The target is a bacterial Holliday junction resolvase.

Target sequence: MSGKRSRTKGAVGQTAVKNMLLDRDWRVAQLTAGVKSEDILAIDPSGKEWSVEVKNCASILPAHKKQAMEQAEKRGRPWMLVSKLSGTSSWVVQRQGVLPDIWR

Starting antibody Fv, numbered sequentially along each chain: VH: EVQLVESGGGLVQPGGSLRLSCAASGFTFSKYFIHWVRQAPGKGLEWVASIRSARGSIYYADSVKGRFTISADTSKNTAYLQMNSLRAEDTAVYYCARDNVYHEIAYWGQGTLVTVSS VL: DIQMTQSPSSLSASVGDRVTITCRASQSIYDFLAWYQQKPGKAPKLLIYSATSLQSGVPSRFSGSRSGTDFTLTISSLQPEDFATYYCQQYRSTVLTFGQGTKVEIK

The two are predicted to dock like this:
């Protein structure tokens, strides 16, 4: 259950978050294969760069926020954790600082 | 099939006004950015303005801020560029263009010529 | 604004030649770079997006590459129909900017 299905949920979750960002005029970078990085490198409409981590799983843990913060710190940019409990229809955004108004 | 058809170009005196139209078909109009990109005779491409109706997003090049207004009527699948206080340097072919989901411009109309001259 | 410096401004080449056009961004734009072809009297046509991705329907002799803020469009074997002006364009910003263009003439 956790292997293939979990990876499929993760990929579906990342695609959903990419589409939400793109729908709000964000840019989503296409990351180079073989270079480990954040789940999504995104640029808001004002030009600020964000390290975005996506979690779509049975529970949202403090370690998820810690990972998002660490990924962003390595790259010198603010972090965002976009998360959803499996089986719900709502996404929760946790982030460093203030999001641009268009994310509301 | 995605189509973009510009109209409304013509000859206008400096200080005058003109409204361009971009009639769109073959896609969900409000979902994508519609851009105006202009090209002066013998010169390169210059982005002018963008609108995406789904979120009410509007952006302008510094060279046209305060003089040009981009708008859209989603019921007619049409974008507009209202150009006021026209100058000789606004003379160009004006293209209407549409982006893709990742925001690269992918579709272009045929262009409409605006000539600003006494 | 992000400036795109394109070179050369023009070139002449023979059919079959390998042609390289370069574009430099004034700041990091990651892979938010597109290449367009424009023939006289026609609208631009998208060739490459995301710096390296070939648009559907574009011949495989066209390719794009990136090294930092330097971007390259390559035509591996120039064809007579490739006579055109080529533009790079960044879309990292909601304020879009184009390079000044490169005119390719076929001898």
């Amino acid at each position: 259950m956790s292997g293939k299905r979990s990876r499929t949920k993760g990929a579906v979750g990342q695609t959903a978050v990419k589409n939400m960002l793109l729908d709000r005029d964000w840019r989503v970078a296409q990351l180079t294969a073989g270079v480990k990085s954040e789940d999504i490198l995104a640029i808001d409409p004002s030009g600020k760069e964000w390290s975005v981590e996506v979690k779509n799983c049975a529970s949202i843990l403090p370690a998820h926020k810690k990972q998002a913060m660490e990924q962003a710190e390595k790259r010198g940019r603010p972090w965002m954790l976009v998360s959803k409990l499996s089986g719900t229809s709502s996404w929760v955004v946790q982030r460093q600082g203030v999001l641009p108004d268009i994310w509301r | 099939e995605v189509q973009l058809v510009e109209s409304g170009g013509g000859l206008v005196q400096p200080g005058g006004s003109l409204r361009l139209s971009c009639a769109a078909s073959g896609f969900t109009f409000s979902k994508y950015f519609i851009h105006w990109v202009r090209q002066a005779p013998g010169k390169g491409l210059e982005w002018v303005a963008s609108i995406r109706s789904a979120r009410g997003s509007i952006y302008y090049a510094d060279s046209v801020k305060g003089r040009f207004t981009i708008s859209a009527d989603t019921s007619k699948n049409t974008a507009y560029l209202q150009m006021n206080s026209l100058r000789a340097e606004d003379t160009a072919v004006y293209y209407c263009a549409r982006d893709n989901v990742y925001h690269e411009i992918a579709y272009w109309g045929q262009g409409t010529l605006v000539t600003v001259s006494s | 604004d992000i400036q795109m410096t394109q070179s050369p401004s023009s070139l002449s080449a023979s059919v079959g030649d390998r042609v390289t056009i370069t574009c430099r961004a004034s700041q990091s734009i990651y892979d938010f770079l597109a290449w367009y072809q424009q023939k006289p009297g026609k609208a631009p046509k998208l060739l490459i997006y995301s710096a390296t991705s070939l648009q559907s329907g574009v011949p495989s002799r066209f390719s794009g590459s990136r090294s930092g803020t330097d971007f390259t469009l390559t035509i591996s074997s120039l064809q007579p129909e490739d006579f055109a002006t080529y533009y790079c364009q960044q879309y990292r910003s909601t304020v879009l900017t184009f390079g000044q263009g490169t005119k390719v003439e076929i001898k």

Every structure and outcome here comes from a model's predictions, with nothing measured at the bench.

What happens when heavy V101T, heavy Y102R, light Y30R and light R92K come together? Heavy V101 and Y102 rest on target L22. Light Y30 lies against target L41 and I43 and hydrogen-bonds to E49 and R77, while light R92 touches I43, bonds to the G47 backbone and pairs with E49.

Prediction: The modelled interface improves, and this becomes the parent sequence. The new heavy residues only graze L22, while light R30 and K92 both form salt bridges to E49. That pairing may outweigh R30's closeness to the positive R77, but no swap is tested alone.

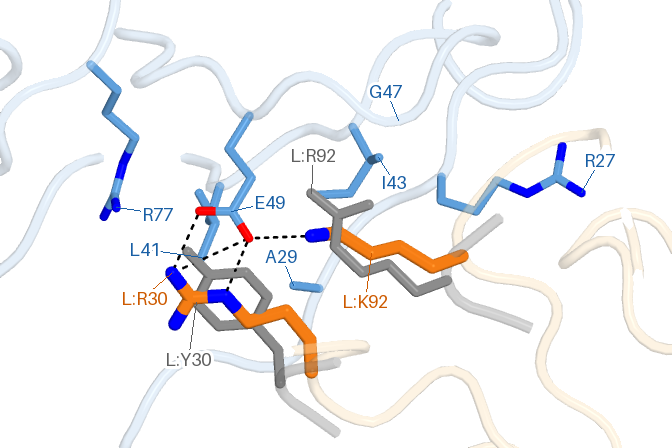
Light Y30R and R92K near target I43, E49 and R77, with old side chains gray, new ones orange and target residues blue. Each close-up shows one of several predicted models, with close polar atoms joined by dashes; the text goes by what most predictions agree on, which may be fewer bonds.

How does light R30N fare, replacing the arginine that touches target L41 and pairs with E49?

Prediction: It is computed to be unfavorable and is dropped. The short, neutral asparagine reaches only target A29, so the lost salt bridge probably matters more than any relief from R77's charge.

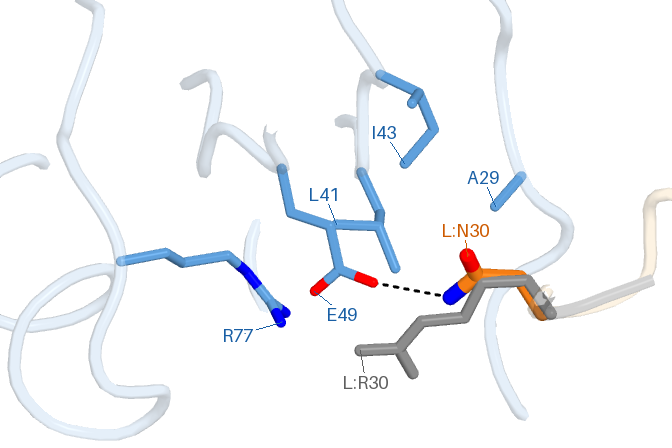
Light R30N with target A29, L41, E49 and R77.

What about heavy F33R and T101R with light D31S and K92D? Heavy F33 lies against target D25, heavy T101 grazes L22, light D31 brushes Q30, and light K92 contacts I43 and E49.

Prediction: The set is far inferior by the score, so the parent stays. Heavy R33 and R101 gain salt bridges to target D25 and D23, but heavy R55 loses its own to D23, and light S31 holds nothing steadily. Light D92 gives up I43 and E49, and an acid in that acidic neighborhood is a plausible cause.

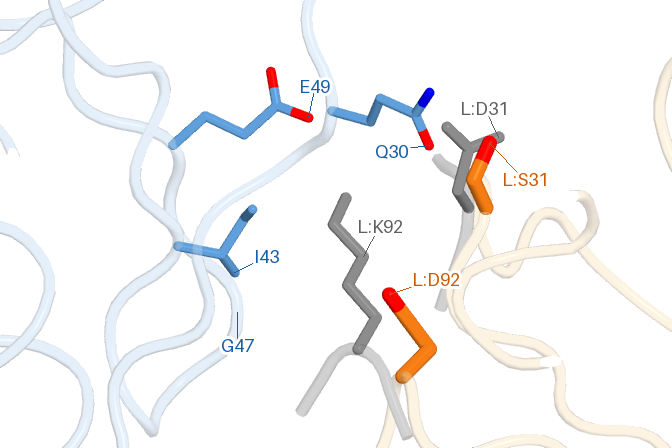
Light K92D and D31S with target Q30, I43 and E49.

Does one methyl group matter in light T94S? The threonine, in CDR-L3, rests on target P45 and hydrogen-bonds to its backbone.

Prediction: The swap is superior by the score and is carried forward. Serine keeps the backbone-to-backbone bond with P45 and adds a hydrogen bond to target R27, while heavy Y59 settles against P45. Removing the methyl may free the hydroxyl to reach R27.

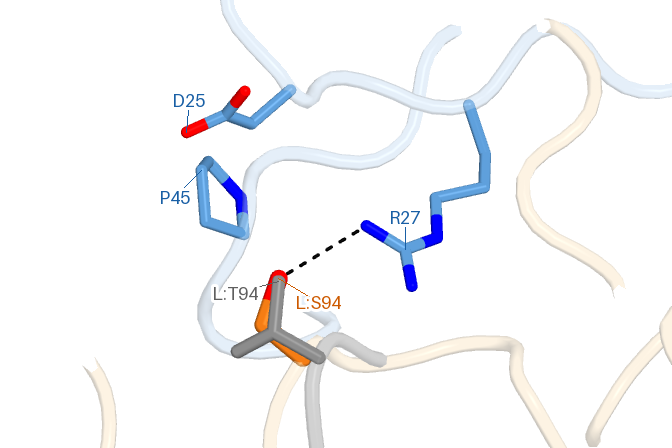
Light T94S with target R27 and P45.

What follows from heavy S57A with light R30F? The serine hydrogen-bonds to target D25, and the arginine touches L41 and pairs with E49.

Prediction: The modelled interface deteriorates, and neither swap is kept. Light F30 covers target L41, I43 and E49, while heavy A57 hardly meets D25. Each swap removes a polar bond to an acid, which the added nonpolar contact apparently cannot replace.

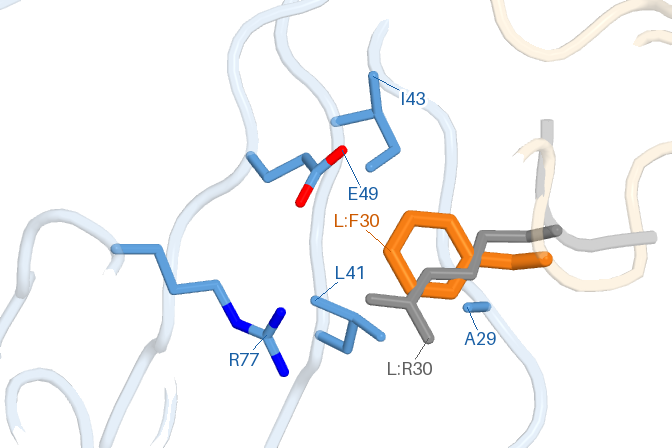
Light R30F with target L41, I43 and E49.

How do light K92R and S94P play out? K92 contacts target I43 and E49 and bonds to R27 through its backbone; S94 hydrogen-bonds to R27 and P45.

Prediction: The pair is computed to be unfavorable, leaving the parent unchanged. Light R92 keeps the E49 salt bridge and bonds to the G47 backbone. Light P94 touches R27 and P45 but bonds to neither. Lacking both a hydroxyl and a backbone NH, proline is the likelier cause.

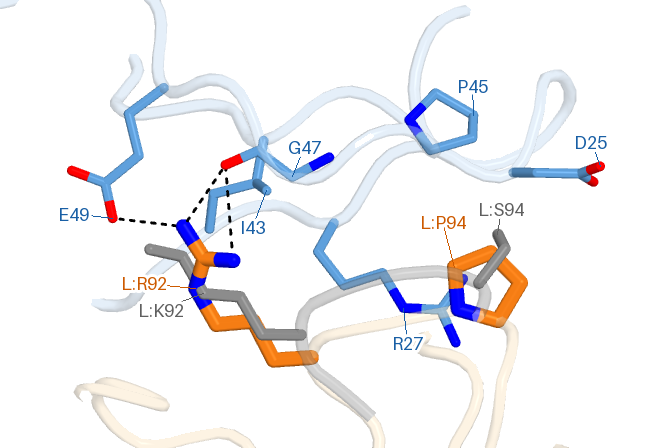
Light K92R and S94P with target R27, P45 and E49.

What comes of heavy F33Y, R55E and T101S with light Y91M? Heavy F33 touches target D25, heavy R55 pairs with D23 beside the positive R24, heavy T101 grazes L22, and light Y91's backbone bonds to R27.

Prediction: The modelled interface deteriorates sharply, and the set is discarded. Heavy Y33 gains a hydrogen bond to D25, light M91 keeps the backbone bond, and heavy S101 has no lasting contact. Heavy E55 only skims D23, heavy R52 loses its salt bridges to D23 and D25, and heavy S57 releases D25. Reversing a charge probably unsettles CDR-H2's hold on these acids.

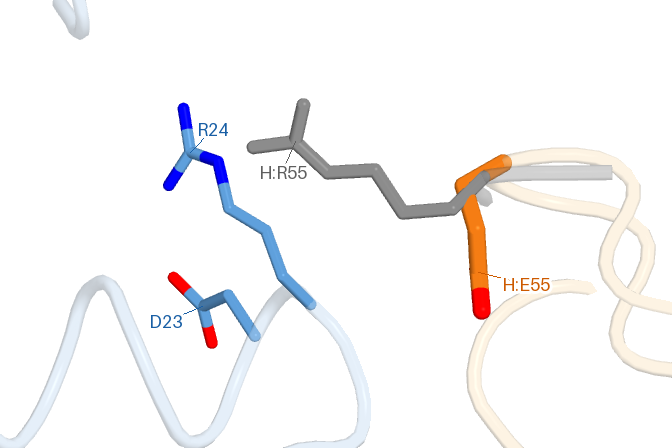
Heavy R55E with target D23 and R24.

Where do heavy F33W and R55K with light K92D and S94Y lead? The outgoing heavy residues contact target D25, D23 and R24, and the light ones hold R27, I43, P45 and E49.

Prediction: The design is far inferior by the score and is set aside. The model cannot place it reliably, so contacts offer no explanation. It does share light K92D with an earlier large loss.

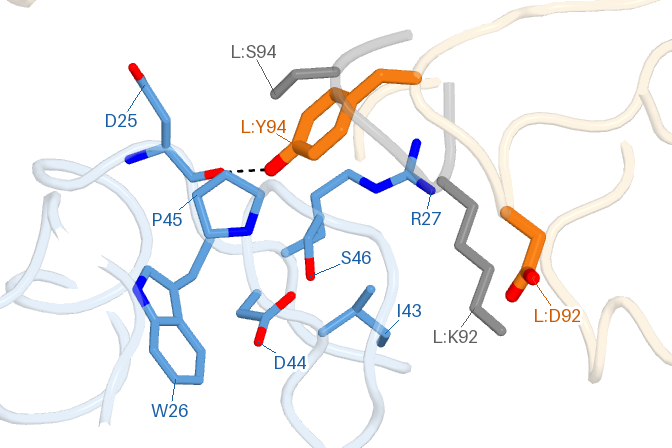
Light S94Y and K92D with target R27, I43 and P45.

What does heavy Y59K do? This CDR-H2 tyrosine hydrogen-bonds to target D25 and leans on P45.

Prediction: The swap is computed to be unfavorable and is not retained. Lysine finds no stable partner despite the nearby acid, and light S94 loses its bond to R27. The rigid ring seems to span D25 and P45 in a way a flexible chain does not.

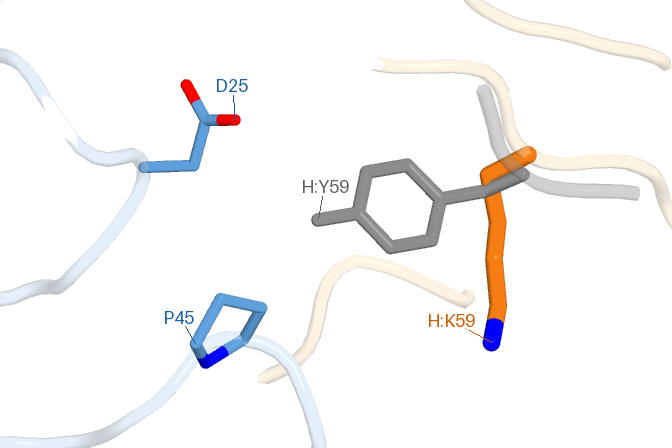
Heavy Y59K with target D25 and P45.

How do light Y91M and K92F perform together? Both outgoing residues bond to target R27 through their backbones, and K92 also touches I43 and pairs with E49.

Prediction: The pair is computed to be favorable and joins the parent sequence. Both backbone bonds survive, and light F92 lies across I43, G47 and E49. With light R30 still pairing with E49, a ring may serve better here than another positive charge, though M91 could also contribute.

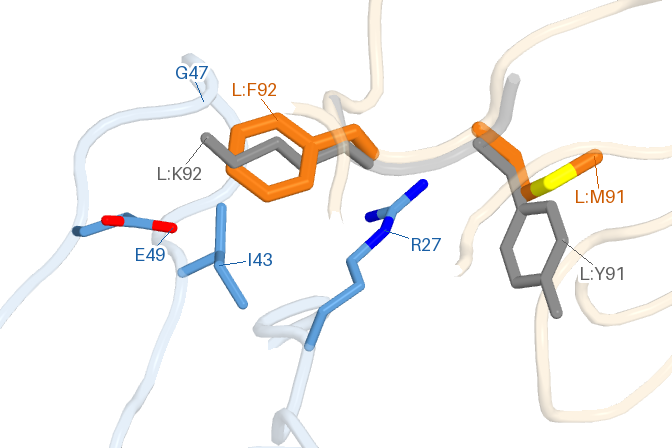
Light K92F and Y91M with target R27, I43, G47 and E49.

What is the effect of heavy F33R with light S94V? F33 rests on target D25, and S94 hydrogen-bonds to R27 and P45.

Prediction: The result is inferior by the score, and the parent stands. Heavy R33 forms a salt bridge to D25 as heavy R52 loses one, so the charge pairing seems merely to change hands. Light V94 touches P45 but loses serine's hydrogen bonds, a likely cost.

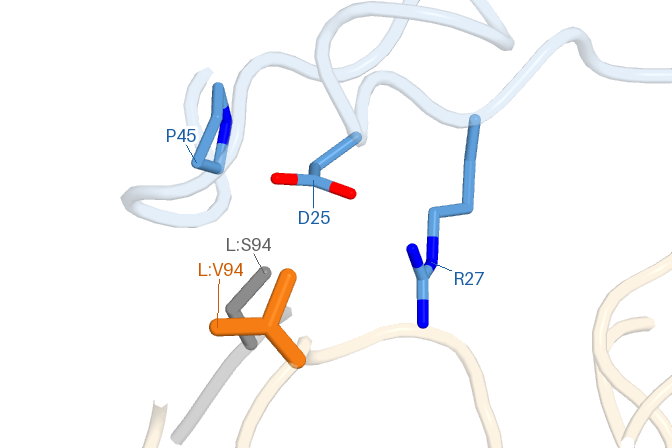
Light S94V with target R27 and P45.

What if light F32I replaces the CDR-L1 ring lying against target R27?

Prediction: The modelled interface deteriorates greatly, so phenylalanine stays. Isoleucine still touches R27, but light F92 loses its backbone bond to that residue. A flat ring may hold the arginine in position better than a branched chain, though the contacts only partly explain so large a drop.

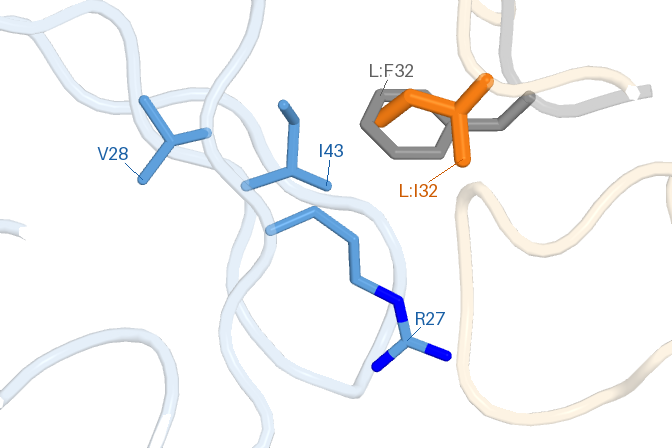
Light F32I with target R27, V28 and I43.

How about heavy D99A with light R30Y, F32L and F92R? Heavy D99 has no regular target partner. Light R30 touches target A29 and pairs with E49, light F32 rests on R27, and light F92 covers I43, G47 and E49.

Prediction: The combination is computed to be unfavorable and is dropped. Heavy A99 remains unengaged, light Y30 hydrogen-bonds to E49 and R77, and light R92 pairs with E49. Light L32 only brushes R27, and heavy Y59 lets go of D25. Those losses may outweigh the gains, but no single swap can be blamed.

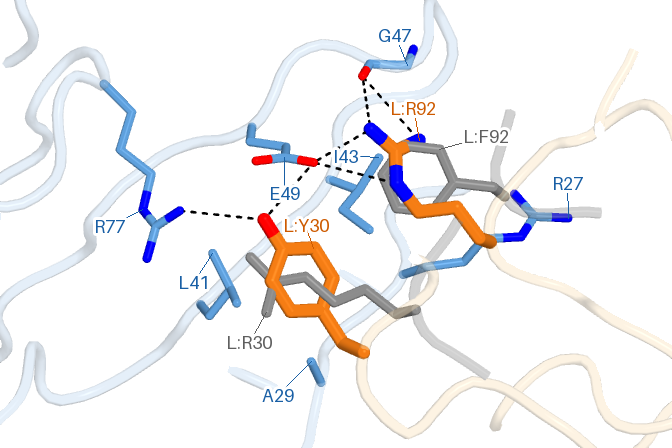
Light R30Y and F92R with target I43, G47, E49 and R77.

What does light L96Y bring, where leucine just skims target R27?

Prediction: The score is essentially level, and the parent keeps leucine. Tyrosine also only skims R27, suggesting a peripheral position.

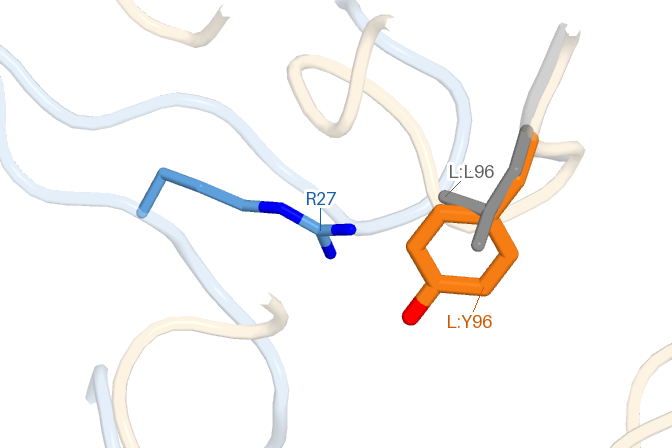
Light L96Y with target R27.

How does heavy R102L with light F32W turn out? R102 grazes target V28, and F32 lies against R27.

Prediction: The pair is inferior by the score and is not adopted. Heavy L102 meets D25 and R27, and light W32 spreads over R27, V28, A29 and I43, while light R30 leaves A29. The broader contact does not explain the decline, though crowding is possible.

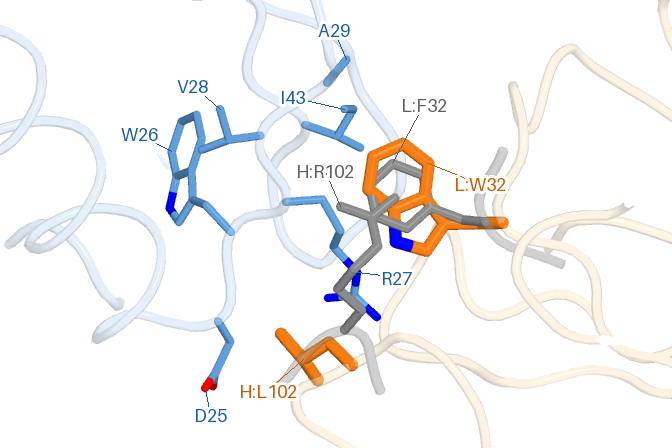
Light F32W and heavy R102L with target D25, R27, V28, A29 and I43.

What results from light S94I, replacing the serine bonded to target R27 and P45?

Prediction: The modelled interface deteriorates, and serine stays. Isoleucine keeps the P45 backbone bond, but R27 loses its bonds to light positions 92, 93 and 94, and heavy Y59 leaves P45. As with valine and proline, a larger side chain without a hydroxyl seems ill suited here.

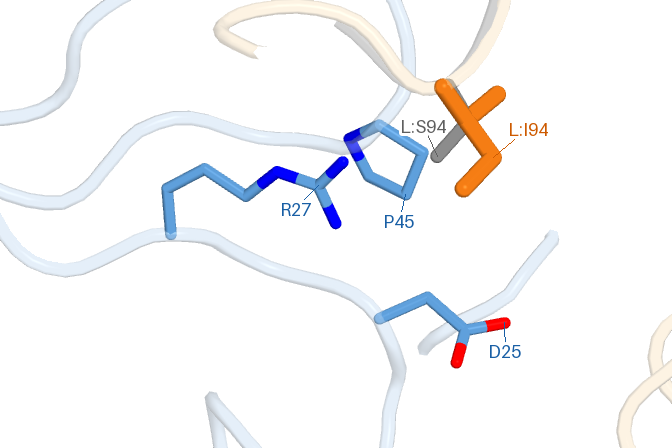
Light S94I with target R27 and P45.

The best design overall is far superior to the start by the score, with a confidently modelled interface. It carries heavy V101T and Y102R and light Y30R, Y91M, R92F and T94S.

Final sequence: VH: EVQLVESGGGLVQPGGSLRLSCAASGFTFSKYFIHWVRQAPGKGLEWVASIRSARGSIYYADSVKGRFTISADTSKNTAYLQMNSLRAEDTAVYYCARDNTRHEIAYWGQGTLVTVSS VL: DIQMTQSPSSLSASVGDRVTITCRASQSIRDFLAWYQQKPGKAPKLLIYSATSLQSGVPSRFSGSRSGTDFTLTISSLQPEDFATYYCQQMFSSVLTFGQGTKVEIK

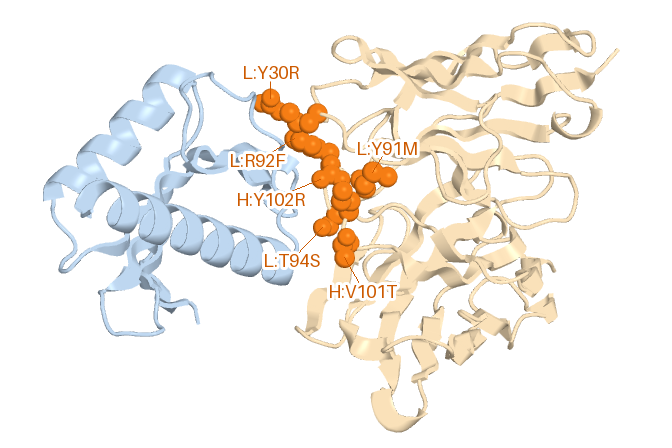
The final complex, with the target pale blue, the binder pale orange and side chains that differ from the start as orange spheres.

The predictions favor a binder that surrounds target R27, with phenylalanine at light 32, backbone hydrogen bonds from light 91 to 93, and a small hydroxyl at light 94, where serine also holds P45. For the acidic loop edge at target D23 and D25, they favor keeping arginines at heavy 52 and 55, hydroxyls at heavy 57 and 59, and phenylalanine at heavy 33. Around target I43, G47 and E49, they favor a positive charge at light 30 and a ring at light 92, the latter tested only alongside light M91.

They disfavor a branched aliphatic residue at light 32, nonpolar residues at light 94, asparagine at light 30 and lysine at heavy 59. Acids at heavy 55 or light 92 also look best avoided, although they appear only in combined swaps. Extra salt bridges or broader packing bring no predicted benefit in the designs that lose existing bonds to D23, D25 or R27.